# Designing a small helical binder for holo-[acyl-carrier-protein] synthase

An aromatic tyrosine stands out at one edge of this site, just past a turn that carries an aspartate, an arginine and an asparagine. Beside it run strands rich in leucine and isoleucine. The target is holo-[acyl-carrier-protein] synthase from Candidatus Firestonebacteria, and the binder is a 65-residue miniprotein. All structures and outcomes here come from computation, with nothing measured.

Target sequence: MTMNLGIDIVDINRIKAIISKRKNFVSKIFTESEKIYCAGKKNPYPHYASRFAAKEAFLKAVPGWQGKLKWLELEVKNDTFGKPVITLAKESKFKLKKKKIELTISHDRNYAIALVAVEGR

Starting binder: MSEEEKELEEFLKEIEEFIKKTAKISPLKAKVGKELLLAFKEAKNPEAKRAVGKFFRKVAKELFQ

This is the structural model for those sequences.
Amino acid sequence: MTMNLGIDIVDINRIKAIISKRKNFVSKIFTESEKIYCAGKKNPYPHYASRFAAKEAFLKAVPGWQGKLKWLELEVKNDTFGKPVITLAKESKFKLKKKKIELTISHDRNYAIALVAVEGR
Amino acid sequence: MSEEEKELEEFLKEIEEFIKKTAKISPLKAKVGKELLLAFKEAKNPEAKRAVGKFFRKVAKELFQ
């Protein structure tokens, strides 16, 4: 297999409910930059949900790291063209080196979806 | 068939045609299509299926273009 894929679908209303119910959920999952980005949106919950979906999709694409990679070691940013990209903290013990990572996210009404492809070779 | 059912059937056909078109040309694109087909079929309800279908169109445009 030359590419590792992960897909995740998230119910935005479930994310909204979890955020309101568990006061530390946001701090455990999202970096400070991600929180600032999402909170600046008119409706932040699709953006929280899509970033959660992106991180879940990434973990599915690297199953050997599941349970070992911390949520806060992953960050979804926007590049200079506004395209979302997912990055791994430089201090992480997990290394991607020169592997390409592709991220696509979107949301439609009550669902957010992410696809991550990580080059295997 | 309702308008919703027609829209979902159209998404299904588009994903299947994408897989067929890419099967011998781009193994990556074909694999992505197969994963999206599975996600589409496993989605809980029509709204989730539509979200996957619209997502497929975005992915196909970005990977194909």
């Amino acid at each position: 297999m030359t590419m590792n894929l992960g897909i995740d679908i998230v119910d935005i209303n479930r994310i909204k409910a979890i955020i309101s119910k568990r006061k530390n959920f946001v701090s455990k999952i999202f970096t400070e930059s991600e929180k600032i980005y999402c909170a600046g949106k008119k409706n932040p919950y699709p953006h929280y949900a899509s970033r959660f979906a992106a991180k879940e999709a990434f973990l599915k694409a690297v199953p050997g790291w599941q349970g070992k990679l911390k949520w806060l070691e992953l960050e979804v940013k926007n590049d200079t063209f506004g395209k979302p990209v997912i990055t791994l903290a430089k201090e992480s013990k997990f290394k991607l080196k020169k592997k390409k990572i592709e991220l696509t996210i979107s949301h439609d009404r009550n669902y957010a979806i992410a696809l991550v492809a990580v080059e295997g070779r | 068939m309702s308008e919703e059912e027609k829209e979902l059937e159209e998404f299904l056909k588009e994903i299947e045609e994408f897989i067929k078109k890419t099967a011998k040309i781009s193994p990556l694109k074909a694999k992505v299509g197969k994963e999206l087909l599975l996600a589409f079929k496993e989605a809980k309800n029509p709204e989730a299926k539509r979200a996957v279908g619209k997502f497929f169109r975005k992915v196909a445009k970005e990977l194909f273009q």

The binder meets the site with its second and third helices and the loop between them. Each candidate makes a few changes to the baseline, the best binder so far, and is compared with it.

## Helix 3 and the turn beside Tyr111

What follows from changing glutamate 10 to glutamine, leucine 36 to isoleucine and asparagine 45 to aspartate?

Result: Predicted affinity holds steady, and the baseline stays. Position 10 has no lasting contact with the target in either form. In the loop, Asp45 keeps asparagine's hydrogen bond to the target's Tyr111 and also rests against it. Ile36 only grazes the target's Ile7, where leucine sat snugly.

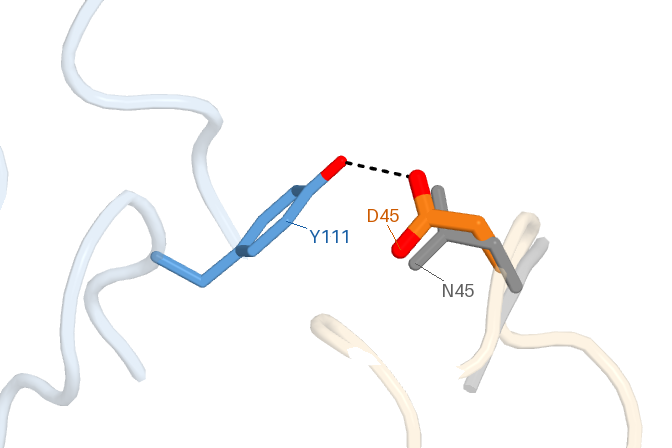
Asparagine 45 to aspartate beside Tyr111, with the old side chain gray, the new one orange and the target blue. Dashes in these pictures mark polar contacts in a single prediction; the text follows the consensus of the predictions, so the two can differ.

How does helix 3 respond to lysine 54 to histidine and phenylalanine 55 to tryptophan?

Result: The modelled interaction gets much weaker, with no reliable placement of the binder. In the baseline, Lys54 forms a salt bridge with the target's Asp108, while Phe55 lies across its Thr104, Ile105, Ile113, Ala114 and Leu115. Histidine is shorter and mostly neutral, and tryptophan may fit that patch poorly.

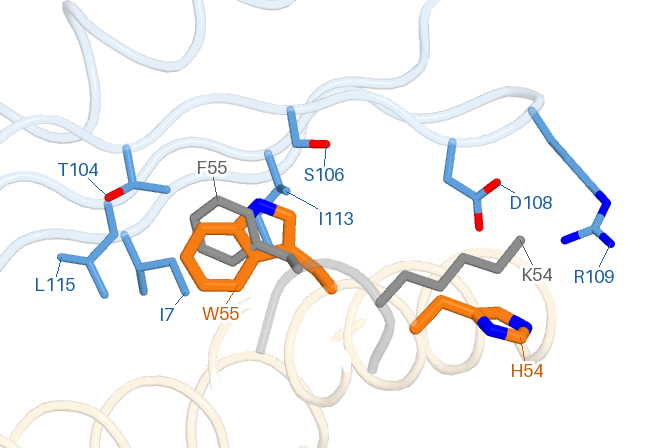
Phenylalanine 55 to tryptophan and lysine 54 to histidine, near the target's Thr104, Asp108, Ile113 and Leu115.

What about glutamate 35 to asparagine with alanine 48 to tyrosine?

Result: Predicted affinity falls sharply, and the binder's position becomes uncertain. The baseline's Glu35 leans on the target's Ile7, and its small Ala48 fits against Tyr111. A tyrosine could crowd that close approach, while asparagine offers Ile7 less nonpolar surface.

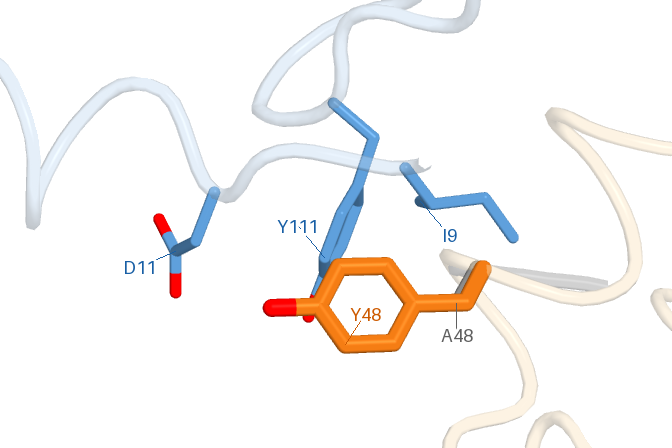
Alanine 48 to tyrosine, laid onto the baseline's pose, with the target's Ile9, Asp11 and Tyr111.

What happens with glutamate 47 to glutamine and phenylalanine 55 to leucine?

Result: This pair is expected to reduce affinity greatly. Gln47 lies against the target's Arg109 and Tyr111 but loses glutamate's hydrogen bonds to Asn110. Leu55 touches the target's Thr104, Ser106 and Ile113, giving up Ile105, Ala114 and Leu115. Either the lost bonds or the thinner coverage could be responsible.

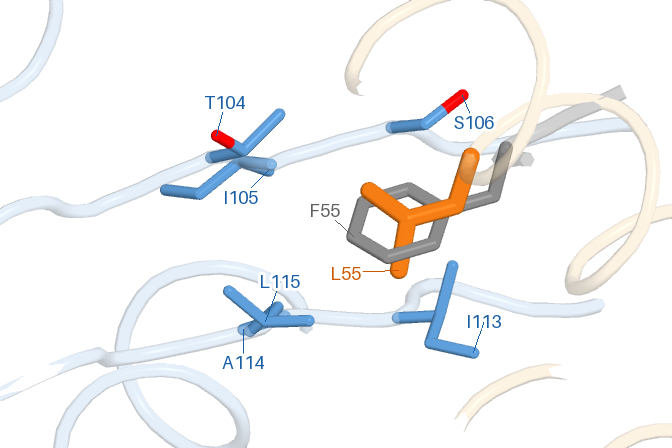
Phenylalanine 55 to leucine, with the target's Thr104, Ile105, Ser106, Ile113, Ala114 and Leu115.

How do alanine 39 to glutamate, glutamate 47 to aspartate and lysine 54 to glycine fare?

Result: The modelled interaction gets weaker. Glu39 settles on the target's Ile7, which alanine only brushed, bringing charge to a nonpolar spot. The shorter Asp47 touches Arg109 but leaves Asn110 and Tyr111. Gly54 gives up the salt bridge to the target's Asp108, and glycine also tends to loosen helices. The starting design remains the baseline.

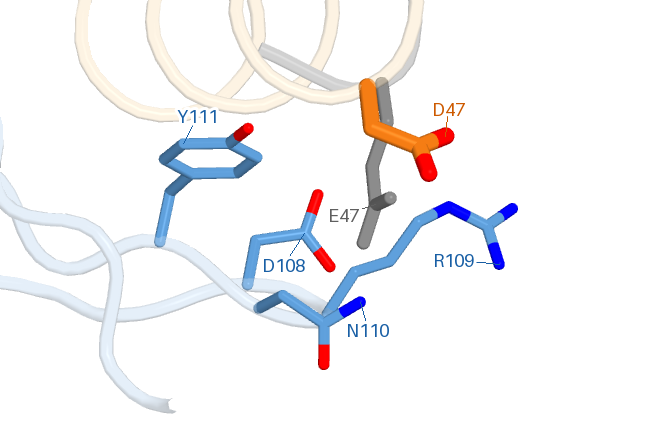
Glutamate 47 to aspartate beside the target's Asp108, Arg109, Asn110 and Tyr111.

## Helix 2 over Leu5 and Ile7

What comes of glutamate 35 to valine with leucine 36 to isoleucine?

Result: Predicted affinity rises, and this candidate becomes the baseline. Glutamate touched the target's Ile7, whereas Val35 covers both Leu5 and Ile7, matching nonpolar with nonpolar. Ile36 again draws back from Ile7. Since it also appeared in the neutral first candidate, valine is the likelier contributor, though it is never tested alone.

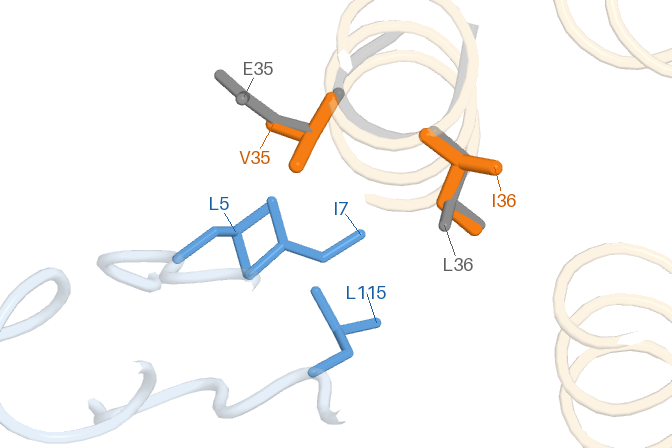
Glutamate 35 to valine and leucine 36 to isoleucine, with the target's Leu5, Ile7 and Leu115.

What is the effect of isoleucine 36 to methionine, valine 52 to isoleucine and glutamate 62 to leucine?

Result: The combination is expected to reduce affinity and is set aside. Met36 restores contact with the target's Ile7, and Ile52 covers Ile9 and Ile113 as valine does. Leu62 cannot form the hydrogen bond that the baseline's Glu62 makes with the target's Thr104, a plausible cost.

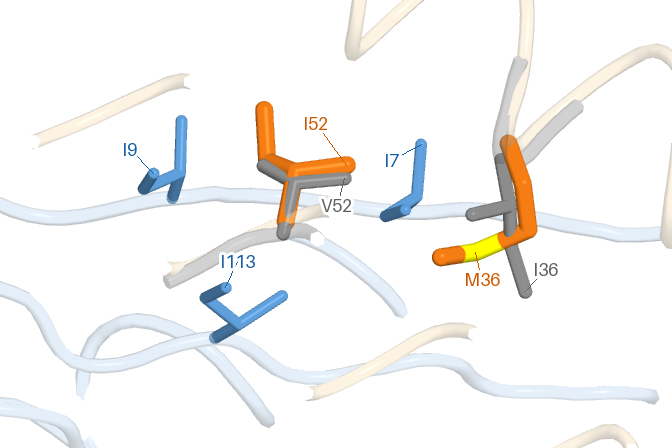
Valine 52 to isoleucine and isoleucine 36 to methionine, with the target's Ile7, Ile9 and Ile113.

## Helix 3 across the strands

Where do lysine 54 to arginine and phenylalanine 55 to valine lead?

Result: Predicted affinity drops steeply, and no dependable pose emerges. Arginine retains the positive charge that suits the target's Asp108. Suspicion therefore falls more on valine, which is probably too short to span the strands as Phe55 does.

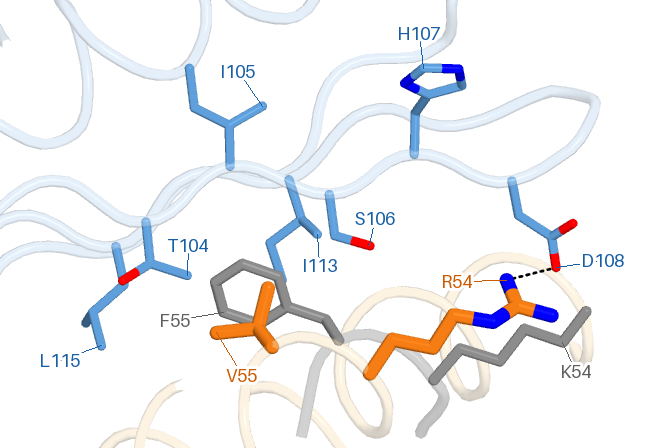
Phenylalanine 55 to valine and lysine 54 to arginine, near the target's Thr104, Asp108, Ile113 and Leu115.

What about valine 35 to methionine, glutamate 47 to arginine and arginine 50 to threonine?

Result: The modelled interaction gets far weaker. Met35 keeps the target's Leu5 and Ile7 and adds Gly6. Arg47, however, forfeits the hydrogen bonds to Asn110 and brings positive charge near the target's Arg109. Thr50 loses arginine's salt bridge to Asp108, and the binder's Lys54 loses its own. Disruption of this polar network is the likely explanation.

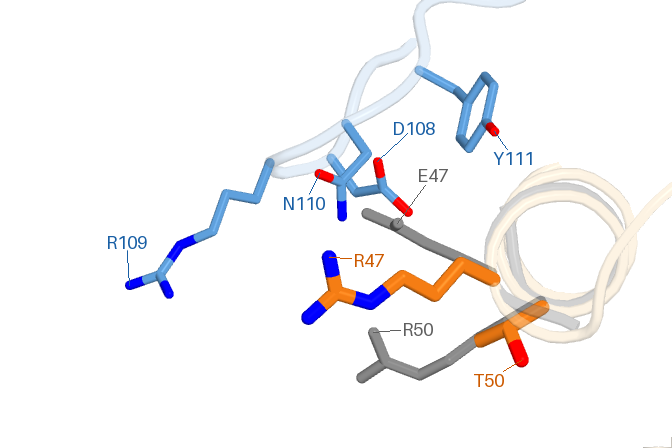
Glutamate 47 to arginine and arginine 50 to threonine, with the target's Asp108, Arg109, Asn110 and Tyr111.

How does the binder take isoleucine 36 to leucine, alanine 48 to tryptophan and phenylalanine 55 to glutamine?

Result: A large fall in affinity is predicted, and the complex cannot be modelled with confidence. Leu36 merely restores the starting residue. The other changes look more disruptive, putting a bulky ring where alanine meets the target's Tyr111 and a polar amide over its Ile113 and Leu115.

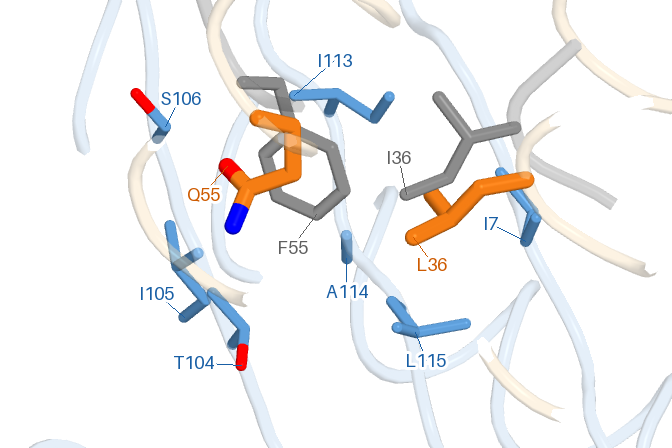
Phenylalanine 55 to glutamine and isoleucine 36 to leucine, with the target's Ile7, Thr104, Ile113 and Leu115.

What do asparagine 45 to glutamine, phenylalanine 55 to methionine and glutamate 62 to threonine do?

Result: Predicted affinity falls. Gln45 loses the hydrogen bond to the target's Tyr111, and Thr62 loses the one to Thr104. Met55 reaches all of phenylalanine's partners plus Ser106, although a flexible chain may fill the space less well than a flat ring.

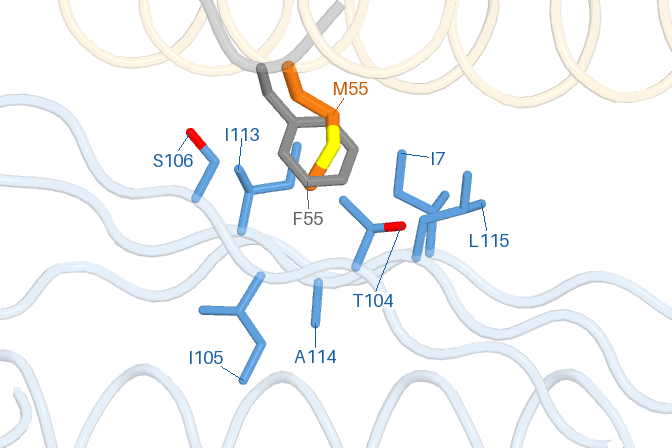
Phenylalanine 55 to methionine, with the target's Thr104, Ile105, Ser106, Ile113, Ala114 and Leu115.

And if phenylalanine 55 to methionine comes with lysine 54 to histidine?

Result: The modelled interaction gets much weaker, so the baseline is still the Val35 and Ile36 design. Met55 makes the same contacts as before. His54 replaces the salt bridge to the target's Asp108 with a hydrogen bond, and the binder's Glu62 lets go of Thr104. The deeper fall suggests that charge at position 54 matters.

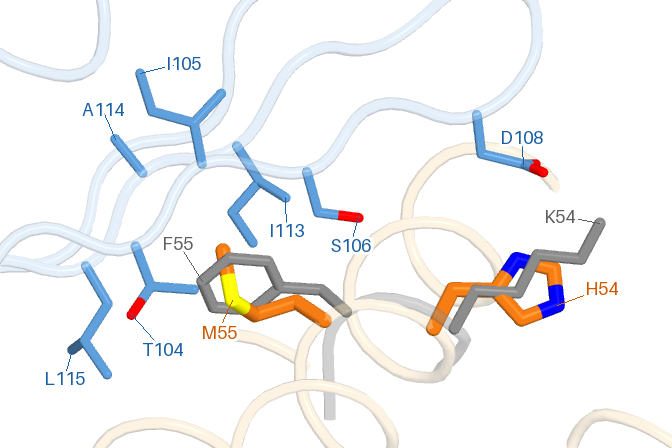
Phenylalanine 55 to methionine and lysine 54 to histidine, with the target's Thr104, Asp108, Ile113 and Leu115.

## The edges near Met3 and Tyr111

What follows from leucine 28 to phenylalanine, alanine 43 to glutamine and glutamate 62 to glutamine?

Result: These changes are expected to enhance affinity, and they enter the baseline. On helix 2, Phe28 keeps leucine's contact with the target's Met3 and extends to Ala117. Gln43 in the loop newly brushes the target's Ile9, while Gln62 preserves the hydrogen bond to Thr104. The binder's Lys58 also bonds to the backbone of Ile105. Wider nonpolar coverage may help, but the contributions cannot be separated.

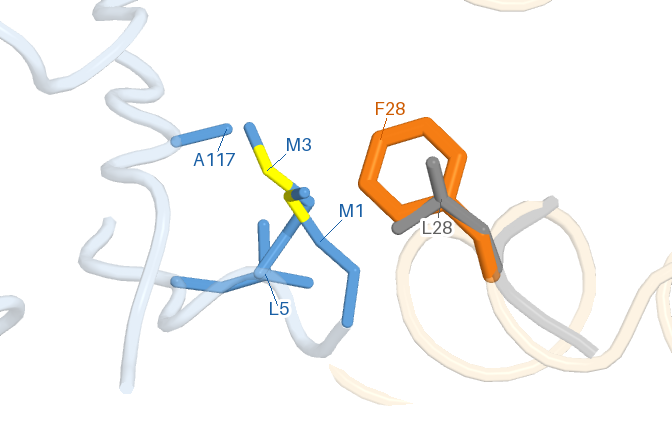
Leucine 28 to phenylalanine, with the target's Met1, Met3, Leu5 and Ala117.

How do asparagine 45 to serine and glutamate 47 to aspartate compare?

Result: Predicted affinity is essentially unchanged, and the baseline stays. Ser45 drops the hydrogen bond to the target's Tyr111. Asp47 trades the Asn110 bonds for a salt bridge with Arg109, which may compensate. The earlier decline with Asp47 may thus owe more to Gly54 or Glu39.

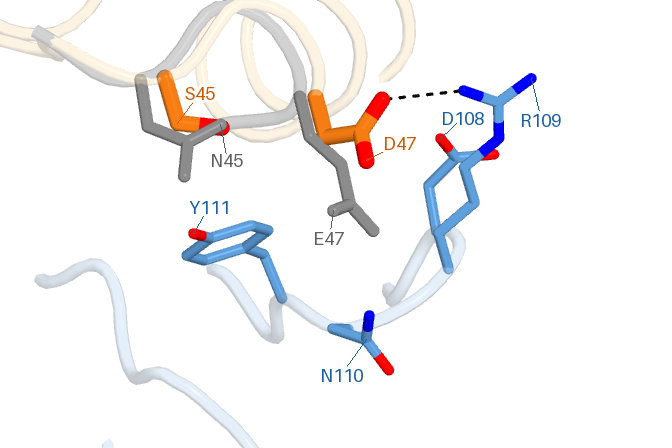
Glutamate 47 to aspartate and asparagine 45 to serine, with the target's Asp108, Arg109, Asn110 and Tyr111.

What happens with asparagine 45 to proline and alanine 51 to serine?

Result: The modelled interaction stays about as strong, so neither change is kept. Pro45 scarcely reaches the target's Tyr111. Ser51 hydrogen-bonds to Asp108 and rests on Tyr111, both of which alanine only skimmed. The binder's Glu47 meanwhile loses part of its hold on Asn110 and Tyr111, so gains and losses may cancel.

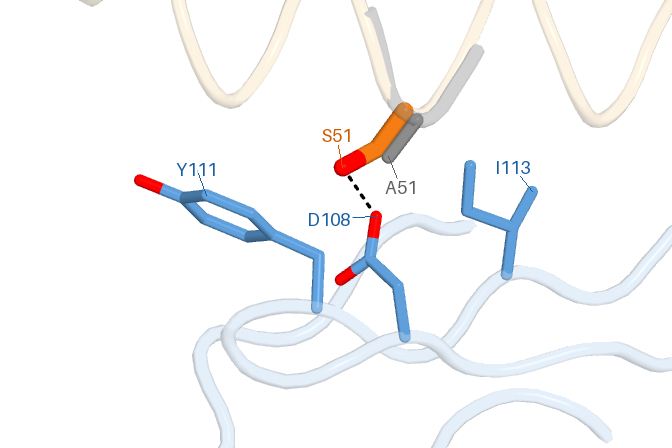
Alanine 51 to serine, with the target's Asp108, Tyr111 and Ile113.

What about asparagine 45 to lysine with valine 52 to isoleucine?

Result: Predicted affinity remains level, as does the choice of baseline. Lys45 gives up the hydrogen bond to the target's Tyr111 at little apparent cost, and Ile52 covers the same Ile9 and Ile113 as valine. This points to Met36 or Leu62 in the earlier decline involving Ile52.

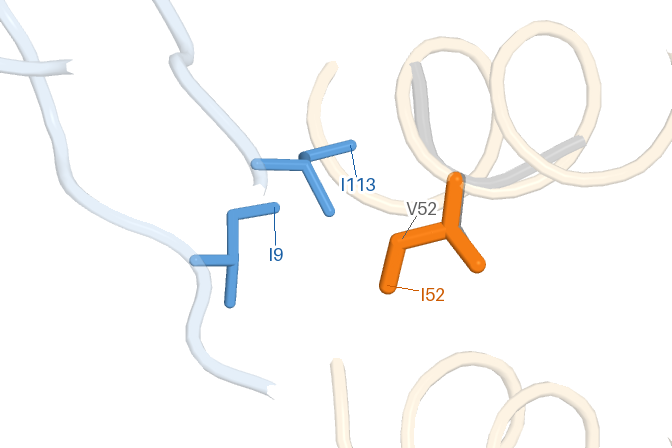
Valine 52 to isoleucine, with the target's Ile9 and Ile113.

## What this target wants

The best design carries Phe28, Val35, Ile36, Gln43 and Gln62. Its modelled interaction is much stronger than the starting binder's, and its interface is predicted with confidence.

Final binder: MSEEEKELEEFLKEIEEFIKKTAKISPFKAKVGKVILLAFKEQKNPEAKRAVGKFFRKVAKQLFQ

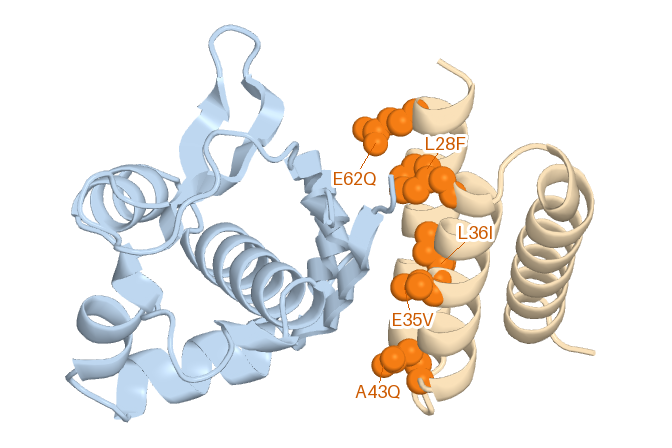
The final complex, with the target pale blue, the binder pale orange and the side chains that differ from the start as orange spheres.

The predictions favor nonpolar side chains along the target's strands: phenylalanine at binder position 28 over Met3 and Ala117, valine at 35 over Leu5 and Ile7, and valine or isoleucine at 52 over Ile9 and Ile113. Phe55 appears central, since every candidate replacing it has lower predicted affinity, though always alongside other changes.

Around the turn, the predictions favor positive binder residues at 50 and 54 facing the target's Asp108, an acidic residue at 47 near Arg109 and Asn110, and a small one at 48 against Tyr111. Position 62 is best left able to hydrogen-bond with the target's Thr104, while loop position 45 accepts varied side chains. They argue against bulky rings at 48, a positive charge at 47, losing the salt bridges to Asp108, and giving up the phenylalanine at 55.